# An antibody Fv against a Nocardia acyl carrier protein

The target is an acyl carrier protein from Nocardia. The site lies mainly along its C-terminal helix and neighbouring loops, where small hydrophobic side chains sit among aspartates.

Target: MVAPEEPDGVDDKNSARLRSITAEVLEVDPADIDMGAHFYDDLGASSLEKAEILGRIEREFAVRLTDGSVENLDSLDDALVVVGTAGGAGE

Starting Fv: VH: EVQLVQSGAEVKKPGSSVKVSCKASGGTFKKGIISWVRQAPGQGLEWMGGILLLIDKTNYAQKFQGRVTITADESTSTAYMELSSLRSEDTAVYYCARQGFLTKDGDGTSWGQGTLVTVSS VL: NFMLTQPHSVSESPGKTVTISCTRSSGSIGRNWVYWYQQRPGSAPTTVIYRDSNRPSGVPDRFSGSIDSSSNSASLTISGLKTEDEADYYCQSFGDEQLGLVFGGGTKLTVL

The two are predicted to dock like this:
Amino acid sequence: MVAPEEPDGVDDKNSARLRSITAEVLEVDPADIDMGAHFYDDLGASSLEKAEILGRIEREFAVRLTDGSVENLDSLDDALVVVGTAGGAGE
Amino acid sequence: EVQLVQSGAEVKKPGSSVKVSCKASGGTFKKGIISWVRQAPGQGLEWMGGILLLIDKTNYAQKFQGRVTITADESTSTAYMELSSLRSEDTAVYYCARQGFLTKDGDGTSWGQGTLVTVSS
Amino acid sequence: NFMLTQPHSVSESPGKTVTISCTRSSGSIGRNWVYWYQQRPGSAPTTVIYRDSNRPSGVPDRFSGSIDSSSNSASLTISGLKTEDEADYYCQSFGDEQLGLVFGGGTKLTVL
Repeated sequence: MVAPEEPDGVDDKNSARLRSITAEVLEVDPADIDMGAHFYDDLGASSLEKAEILGRIEREFAVRLTDGSVENLDSLDDALVVVGTAGGAGE
Repeated sequence: EVQLVQSGAEVKKPGSSVKVSCKASGGTFKKGIISWVRQAPGQGLEWMGGILLLIDKTNYAQKFQGRVTITADESTSTAYMELSSLRSEDTAVYYCARQGFLTKDGDGTSWGQGTLVTVSS
Repeated sequence: NFMLTQPHSVSESPGKTVTISCTRSSGSIGRNWVYWYQQRPGSAPTTVIYRDSNRPSGVPDRFSGSIDSSSNSASLTISGLKTEDEADYYCQSFGDEQLGLVFGGGTKLTVL
């Protein structure tokens, strides 16, 4: 299996970190996580696991999510949008 | 590709309000940031505020706090910016702009065509 | 918040290379993504670089973006200059508050 080409700079670091957080909570290999995968339907996360993932993201990237906005976030791609709007878009 | 079409030019008197619309097509309206940016004649780009429906968030530049209101209607994929208590210094072209950060968003910022607002007595 | 400082104007001959800088006044340039816009007279801005170094579809590869942490700046580099590259160029990053945008003052590029 040929490794993919190096992805774009800062975006690659944020995606990798979001996958790592998710993989830690769900106890899966980060390489198996597609950024477009839905937390419930594709990754099989429980509501508690999704809340834990999003909570870690809030802390690490200094963003705020309301309970209503948590229900609207279906995938890590959605989390990338939120991270992009805050001043804490990972180093 | 996302396209943004803005409402037409307006001529306003000092002290009145203006409401500019920005209709988006071709993309996920709720999962994109809509920003409002103005440009006075011969000047640079100045951020006024933005909205992201995905997390029900709005924010405004301090300079415009209290005078600007940004709203959106998801059912029509339209964002609005209302600026009140207009002064001659508010004469500018007003742009809406959309940014997406989804993995498949490969086109950067989409800009509307601009709306000239002229404030004169 | 911070400021983004660009040179007021730059000029260079067709076929040559120009670099436009965008220096962040406080905090690390790498903390927040940088976008670059081209604006021709009478027209809306268009994106030439997004999220530091990516080109939208249709932007030629002679446009490139980079980040230099040592000078705390971003750069737009345009090689093989063409007369149609003559325009104003703006950098844009994200401020400390959610949804906040910070624009550089703009650079007028003249191609002589």

Numbering is sequential along each chain and follows no antibody scheme. All structures and shifts in binding here are computed, not measured.

At the outset, heavy-chain Leu52, Leu54, Phe101 and Leu102 surround target Val81, while light-chain Gln98 and Leu99 rest against target Thr85. Each variant is built on the best design so far, the parent sequence, and its changes are retained only where stated.

## The heavy-chain edge of the interface

Carrying heavy-chain K31R and T103P, the modelled complex appears more stable than that of the parent sequence, and both changes are kept. Arg31 preserves the lysine's salt bridge to target Asp78 and also reaches Val81. Pro103 gives up the threonine's hydrogen bond to target Asp77 and lies against Pro7. The Fv shifts, with heavy-chain Lys104 now pairing with target Asp77 and heavy-chain Leu102 meeting target Leu80. Neither change can be credited alone.

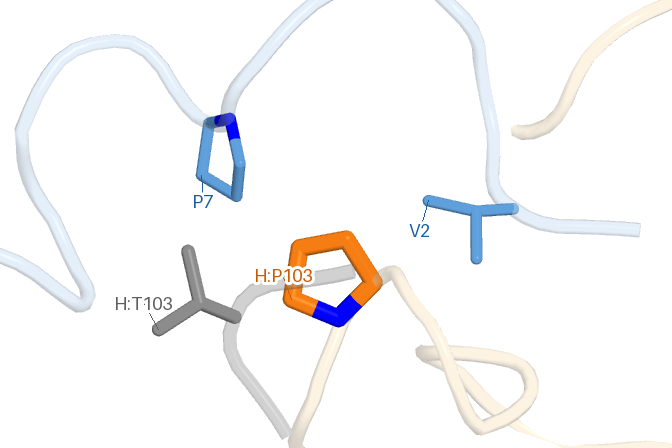
Heavy-chain T103P near target Val2 and Pro7, with the old binder laid onto the new pose, the old side chain gray, the new orange and target residues blue. Each close-up shows one of several predicted models, with close polar atoms joined by dashes; a bond that most other predictions lack is treated as absent in the text.

Against the target, heavy-chain R31K, I33L and K57M make for a better predicted binder, which becomes the parent sequence. Lys31 keeps the bridge to target Asp78 but releases Val81. Leu33 settles onto target Thr85, which isoleucine only grazed, and Met57 lies against target Arg64, where lysine had no stable partner. Removing a positive charge near an arginine may help, although the pose moves again and light-chain Trp33 gains a backbone hydrogen bond with target Gly87.

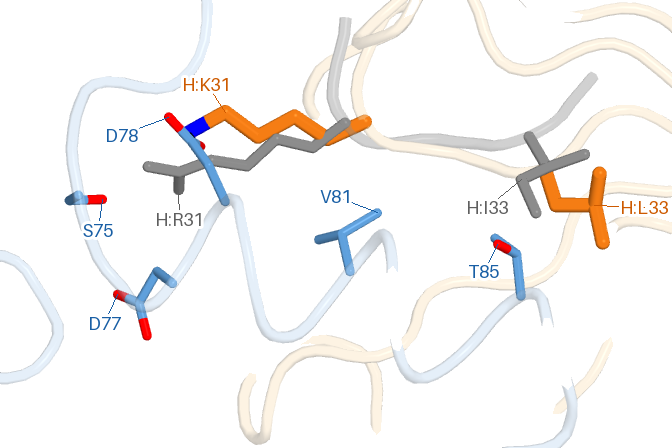
Heavy-chain R31K and I33L, with target Asp78, Val81 and Thr85.

For heavy-chain K31Y with light-chain S28N, the prediction is essentially unchanged affinity. Tyr31 replaces the salt bridge to target Asp78 with a hydrogen bond and adds packing against Val81, while Asn28 loses the serine's hydrogen bond to target Glu91. These gains and losses may cancel, or may all be small.

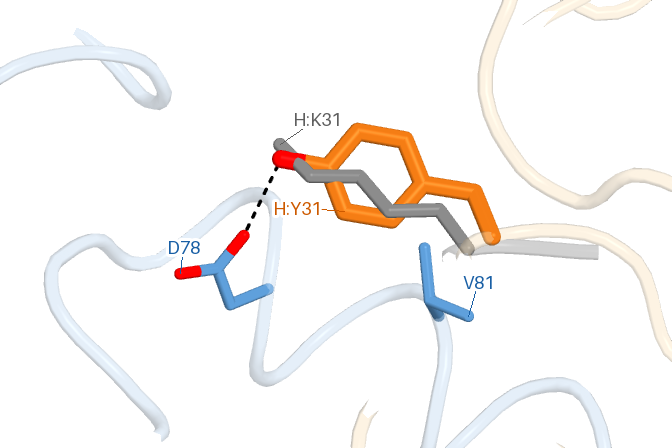
Heavy-chain K31Y beside target Asp78 and Val81.

## The light chain and the C-terminal tail

Think of light-chain W33A with Q98V as a predicted downgrade to binding. Trp33 spans target Val10, Asp11 and the tail from Gly87 to Ala89, whereas alanine only brushes Gly87. Val98 loses the glutamine's packing against target Val63 and its hydrogen bond to the Arg64 backbone. Either loss could account for the result.

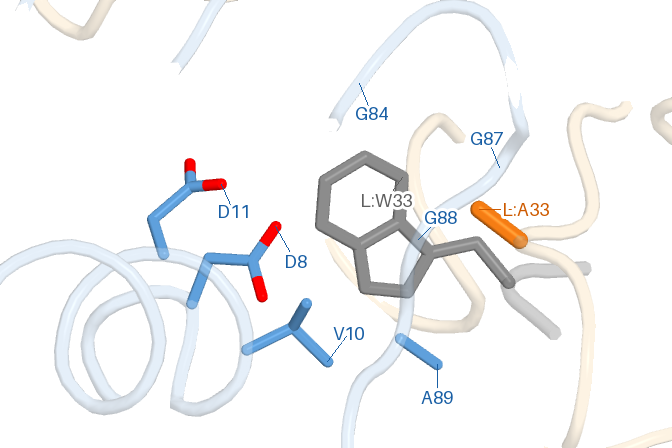
Light-chain W33A, with target Val10, Asp11 and Gly87 to Ala89.

The variant with heavy-chain P103L and light-chain N32L and W33M is computed to bind more weakly than the parent sequence. Position 103 has little contact before or after. Leu32 sits more firmly against target Gly87 than asparagine did, but Met33 holds none of the tryptophan's contacts. A flexible side chain is plausibly a poor substitute for a broad ring lying against glycine-rich backbone.

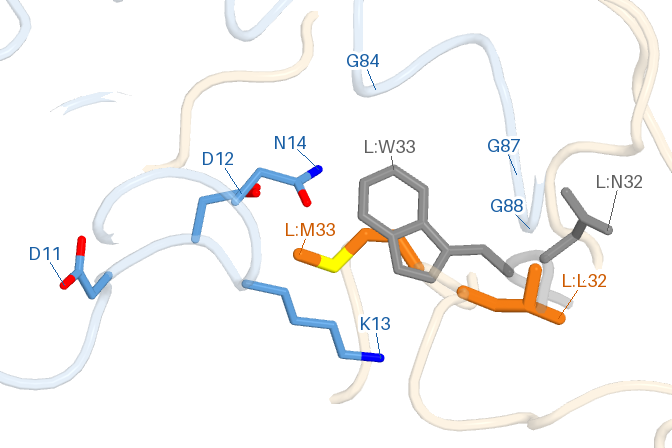
Light-chain W33M and N32L, with target Asp11, Gly84, Gly87 and Gly88.

With heavy-chain M57I and light-chain W33R and Q98Y, the binder is expected to rank far below the parent sequence. Ile57 leaves target Arg64 for Asp67 and Gly68, while Tyr98 preserves the glutamine's contacts. Arg33 keeps target Val10 and Gly87 but loses Asp11, Gly88 and Ala89. Light-chain backbone hydrogen bonds to target Thr85 and Ala89 also disappear, so the cost may extend beyond the missing tryptophan.

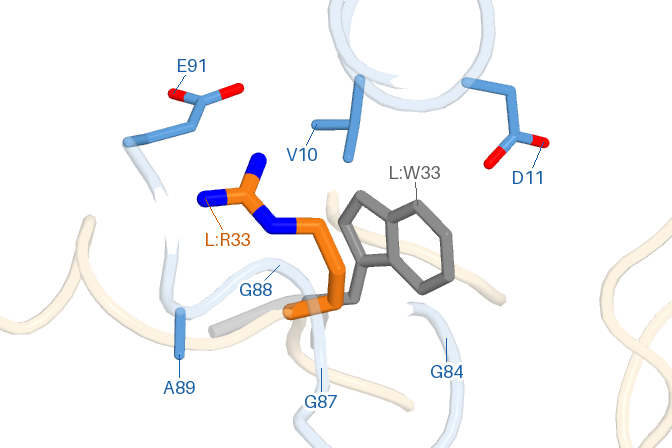
Light-chain W33R, with target Val10, Asp11, Gly87 and Ala89.

## CDR-L2 and the acidic N-terminal segment

Carrying light-chain N54D, the modelled complex appears about as stable as that of the parent sequence. Asn54 only skims target Asp8, and aspartate makes no lasting contact, so the new charge probably lies too far out to matter.

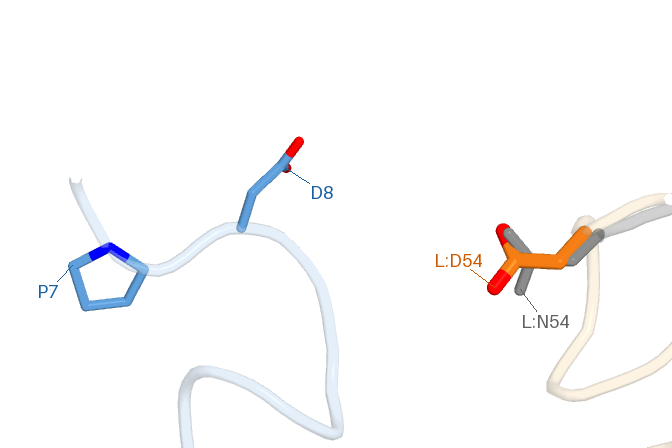
Light-chain N54D near target Pro7 and Asp8.

Light-chain R51H makes for a binder of about the same predicted strength. Arg51 forms salt bridges with target Asp8 and Asp11, whereas histidine scarcely reaches Asp11. The bridges seem to contribute little, as often happens when water competes for charged groups.

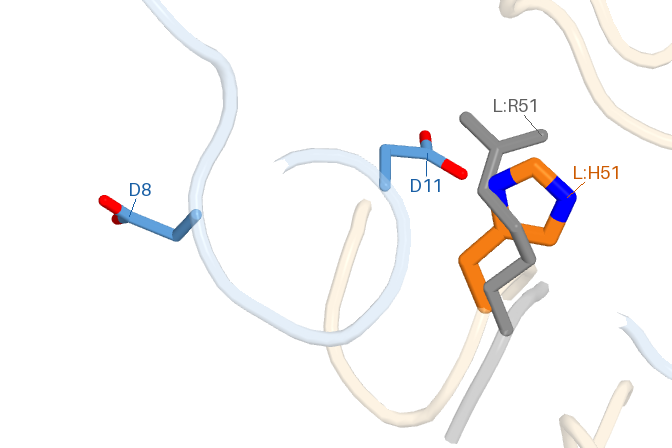
Light-chain R51H, with target Asp8 and Asp11.

For light-chain R51K, the predicted outcome is no appreciable change in affinity. Lysine keeps the bridge and packing at target Asp11 but lets go of Asp8. Since histidine fares similarly, salt bridging here looks optional.

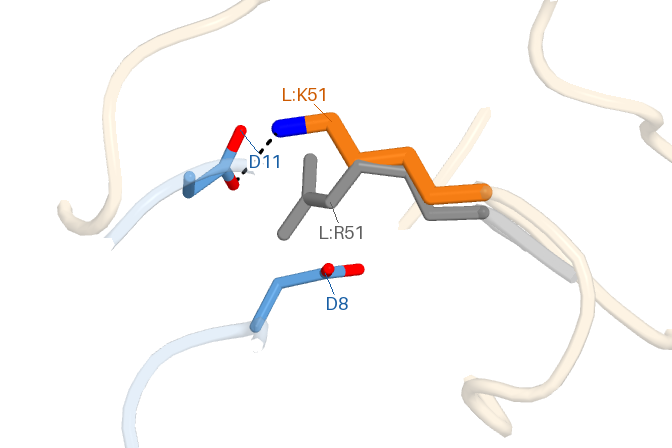
Light-chain R51K, with target Asp8 and Asp11.

## CDR-H3 and CDR-L3

Heavy-chain D107L is a computed upgrade to binding and is carried forward. Neither side chain holds a steady contact with the target. Elsewhere, light-chain Asn32 takes over from Trp33 in packing against target Gly87, and light-chain Arg51 draws away from target Asp11. These contacts do not explain the gain. Removing a negative charge facing an acidic protein, or altering the loop's shape, might contribute.

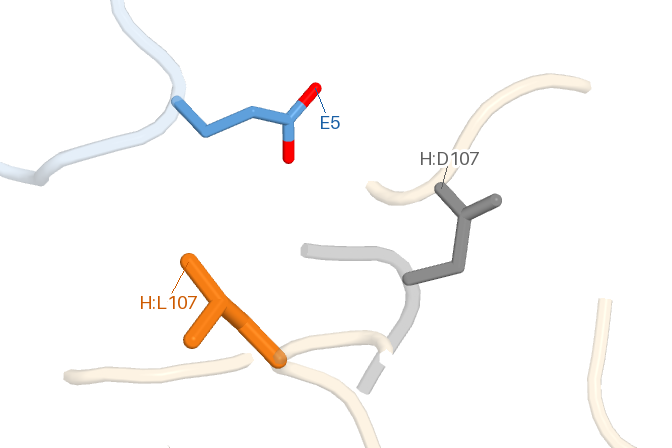
Heavy-chain D107L and target Glu5, with the old binder laid onto the new pose.

The variant with light-chain S53N and L99V is predicted to bind about as strongly as the parent sequence. Position 53 stays off the target. Val99 loses the leucine's packing against target Thr85 but keeps their backbone hydrogen bond, which needs no particular side chain and may explain the tolerance.

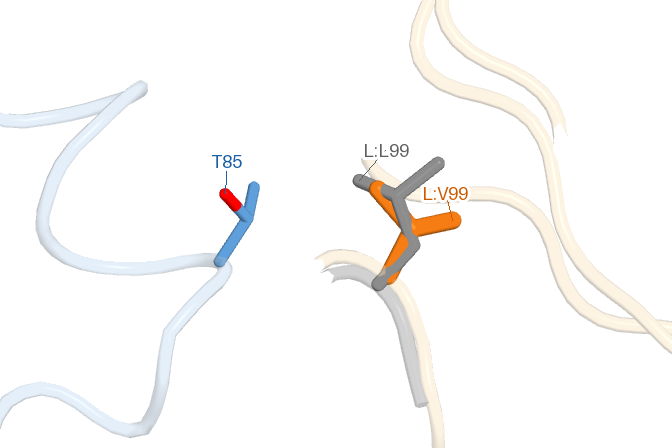
Light-chain L99V beside target Thr85.

## The heavy chain on the helix face

With heavy-chain L33G, L54I and L102E, predicted binding falls far below that of the parent sequence. Gly33 has no side chain to cover target Thr85, and Ile54 keeps target Leu73 and Asp78 but loses Val81. Glu102 abandons the leucine's packing against target Asp77, Leu80 and Val81 and puts a negative charge beside Asp77. Lost hydrophobic cover and repulsion probably both contribute.

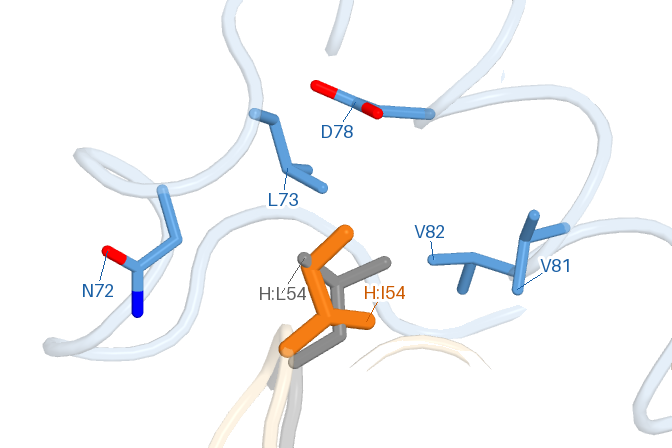
Heavy-chain L54I, with target Leu73, Asp78 and Val81.

Carrying heavy-chain L54W alone, the modelled complex appears far less stable than that of the parent sequence. Tryptophan still meets target Asp78 and Val81 but trades Leu73 for Asn72, and heavy-chain Leu33 comes off target Thr85. The ring is likely too bulky for the space leucine fills, disturbing how neighbouring loops sit.

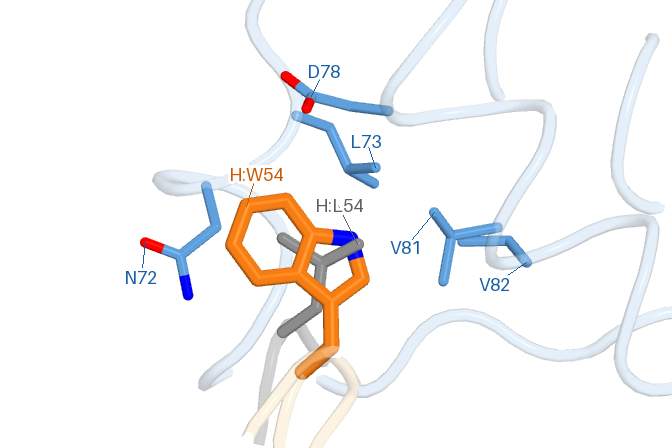
Heavy-chain L54W, with target Asn72, Leu73, Asp78 and Val81.

Against the target, heavy-chain L52F and I55Q make for a far worse predicted binder. Phe52 keeps target Val81 and extends to Thr85, which heavy-chain Leu33 vacates. Gln55 retains target Val82 and adds contact with Ser69 and a backbone hydrogen bond involving Thr66. The added contacts do not account for the drop; crowding by the ring, or a polar amide against valine, might.

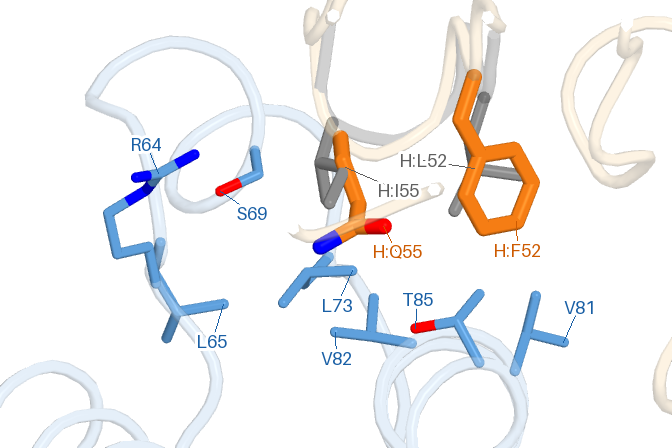
Heavy-chain I55Q and L52F, with target Ser69, Val81, Val82 and Thr85.

## CDR-L1 and CDR-L2 by the termini

For light-chain R31S with R51V, the prediction is about the same affinity. In this parent sequence both arginines merely graze the target, Arg31 at the tail and Arg51 at target Asp11. Serine likewise skims the tail and valine just reaches target Val10, so there is apparently little to lose.

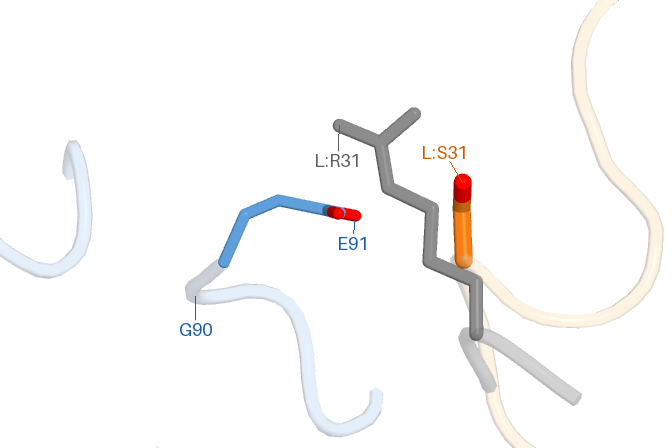
Light-chain R31S near target Gly90 and Glu91.

## The whole interface

The best design carries heavy-chain I33L, K57M, T103P and D107L with the starting light chain, and is predicted to bind far better than the starting Fv, with a confidently modelled interface.

Final Fv: VH: EVQLVQSGAEVKKPGSSVKVSCKASGGTFKKGLISWVRQAPGQGLEWMGGILLLIDMTNYAQKFQGRVTITADESTSTAYMELSSLRSEDTAVYYCARQGFLPKDGLGTSWGQGTLVTVSS VL: NFMLTQPHSVSESPGKTVTISCTRSSGSIGRNWVYWYQQRPGSAPTTVIYRDSNRPSGVPDRFSGSIDSSSNSASLTISGLKTEDEADYYCQSFGDEQLGLVFGGGTKLTVL

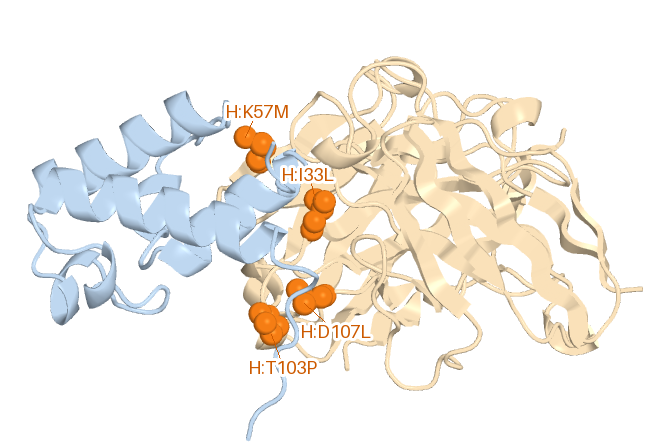
The final complex, with the target pale blue, the binder pale orange and side chains that differ from the start as orange spheres.

The predictions favor closely fitted hydrophobic cover over target Val81, Val82 and Thr85, supplied by heavy-chain Leu33, Leu52, Leu54, Ile55, Phe101 and Leu102. Around this, heavy-chain Lys31 pairs with target Asp78 and heavy-chain Met57 meets target Arg64, while heavy-chain position 107 prefers leucine to aspartate despite having no steady contact.

On the light chain, they favor Trp33 between the target's N-terminal segment and tail, although it is only ever replaced alongside other changes. Light-chain Gln98 and Leu99 supply hydrogen bonds to the target backbone, and light-chain positions 31, 51, 53 and 54 tolerate the replacements tried.

The clearest thing to avoid is tryptophan's bulk at heavy-chain position 54. The combined variants also argue against shrinking, enlarging or adding polarity to the aliphatic side chains on the helix, and against placing an acid beside target Asp77.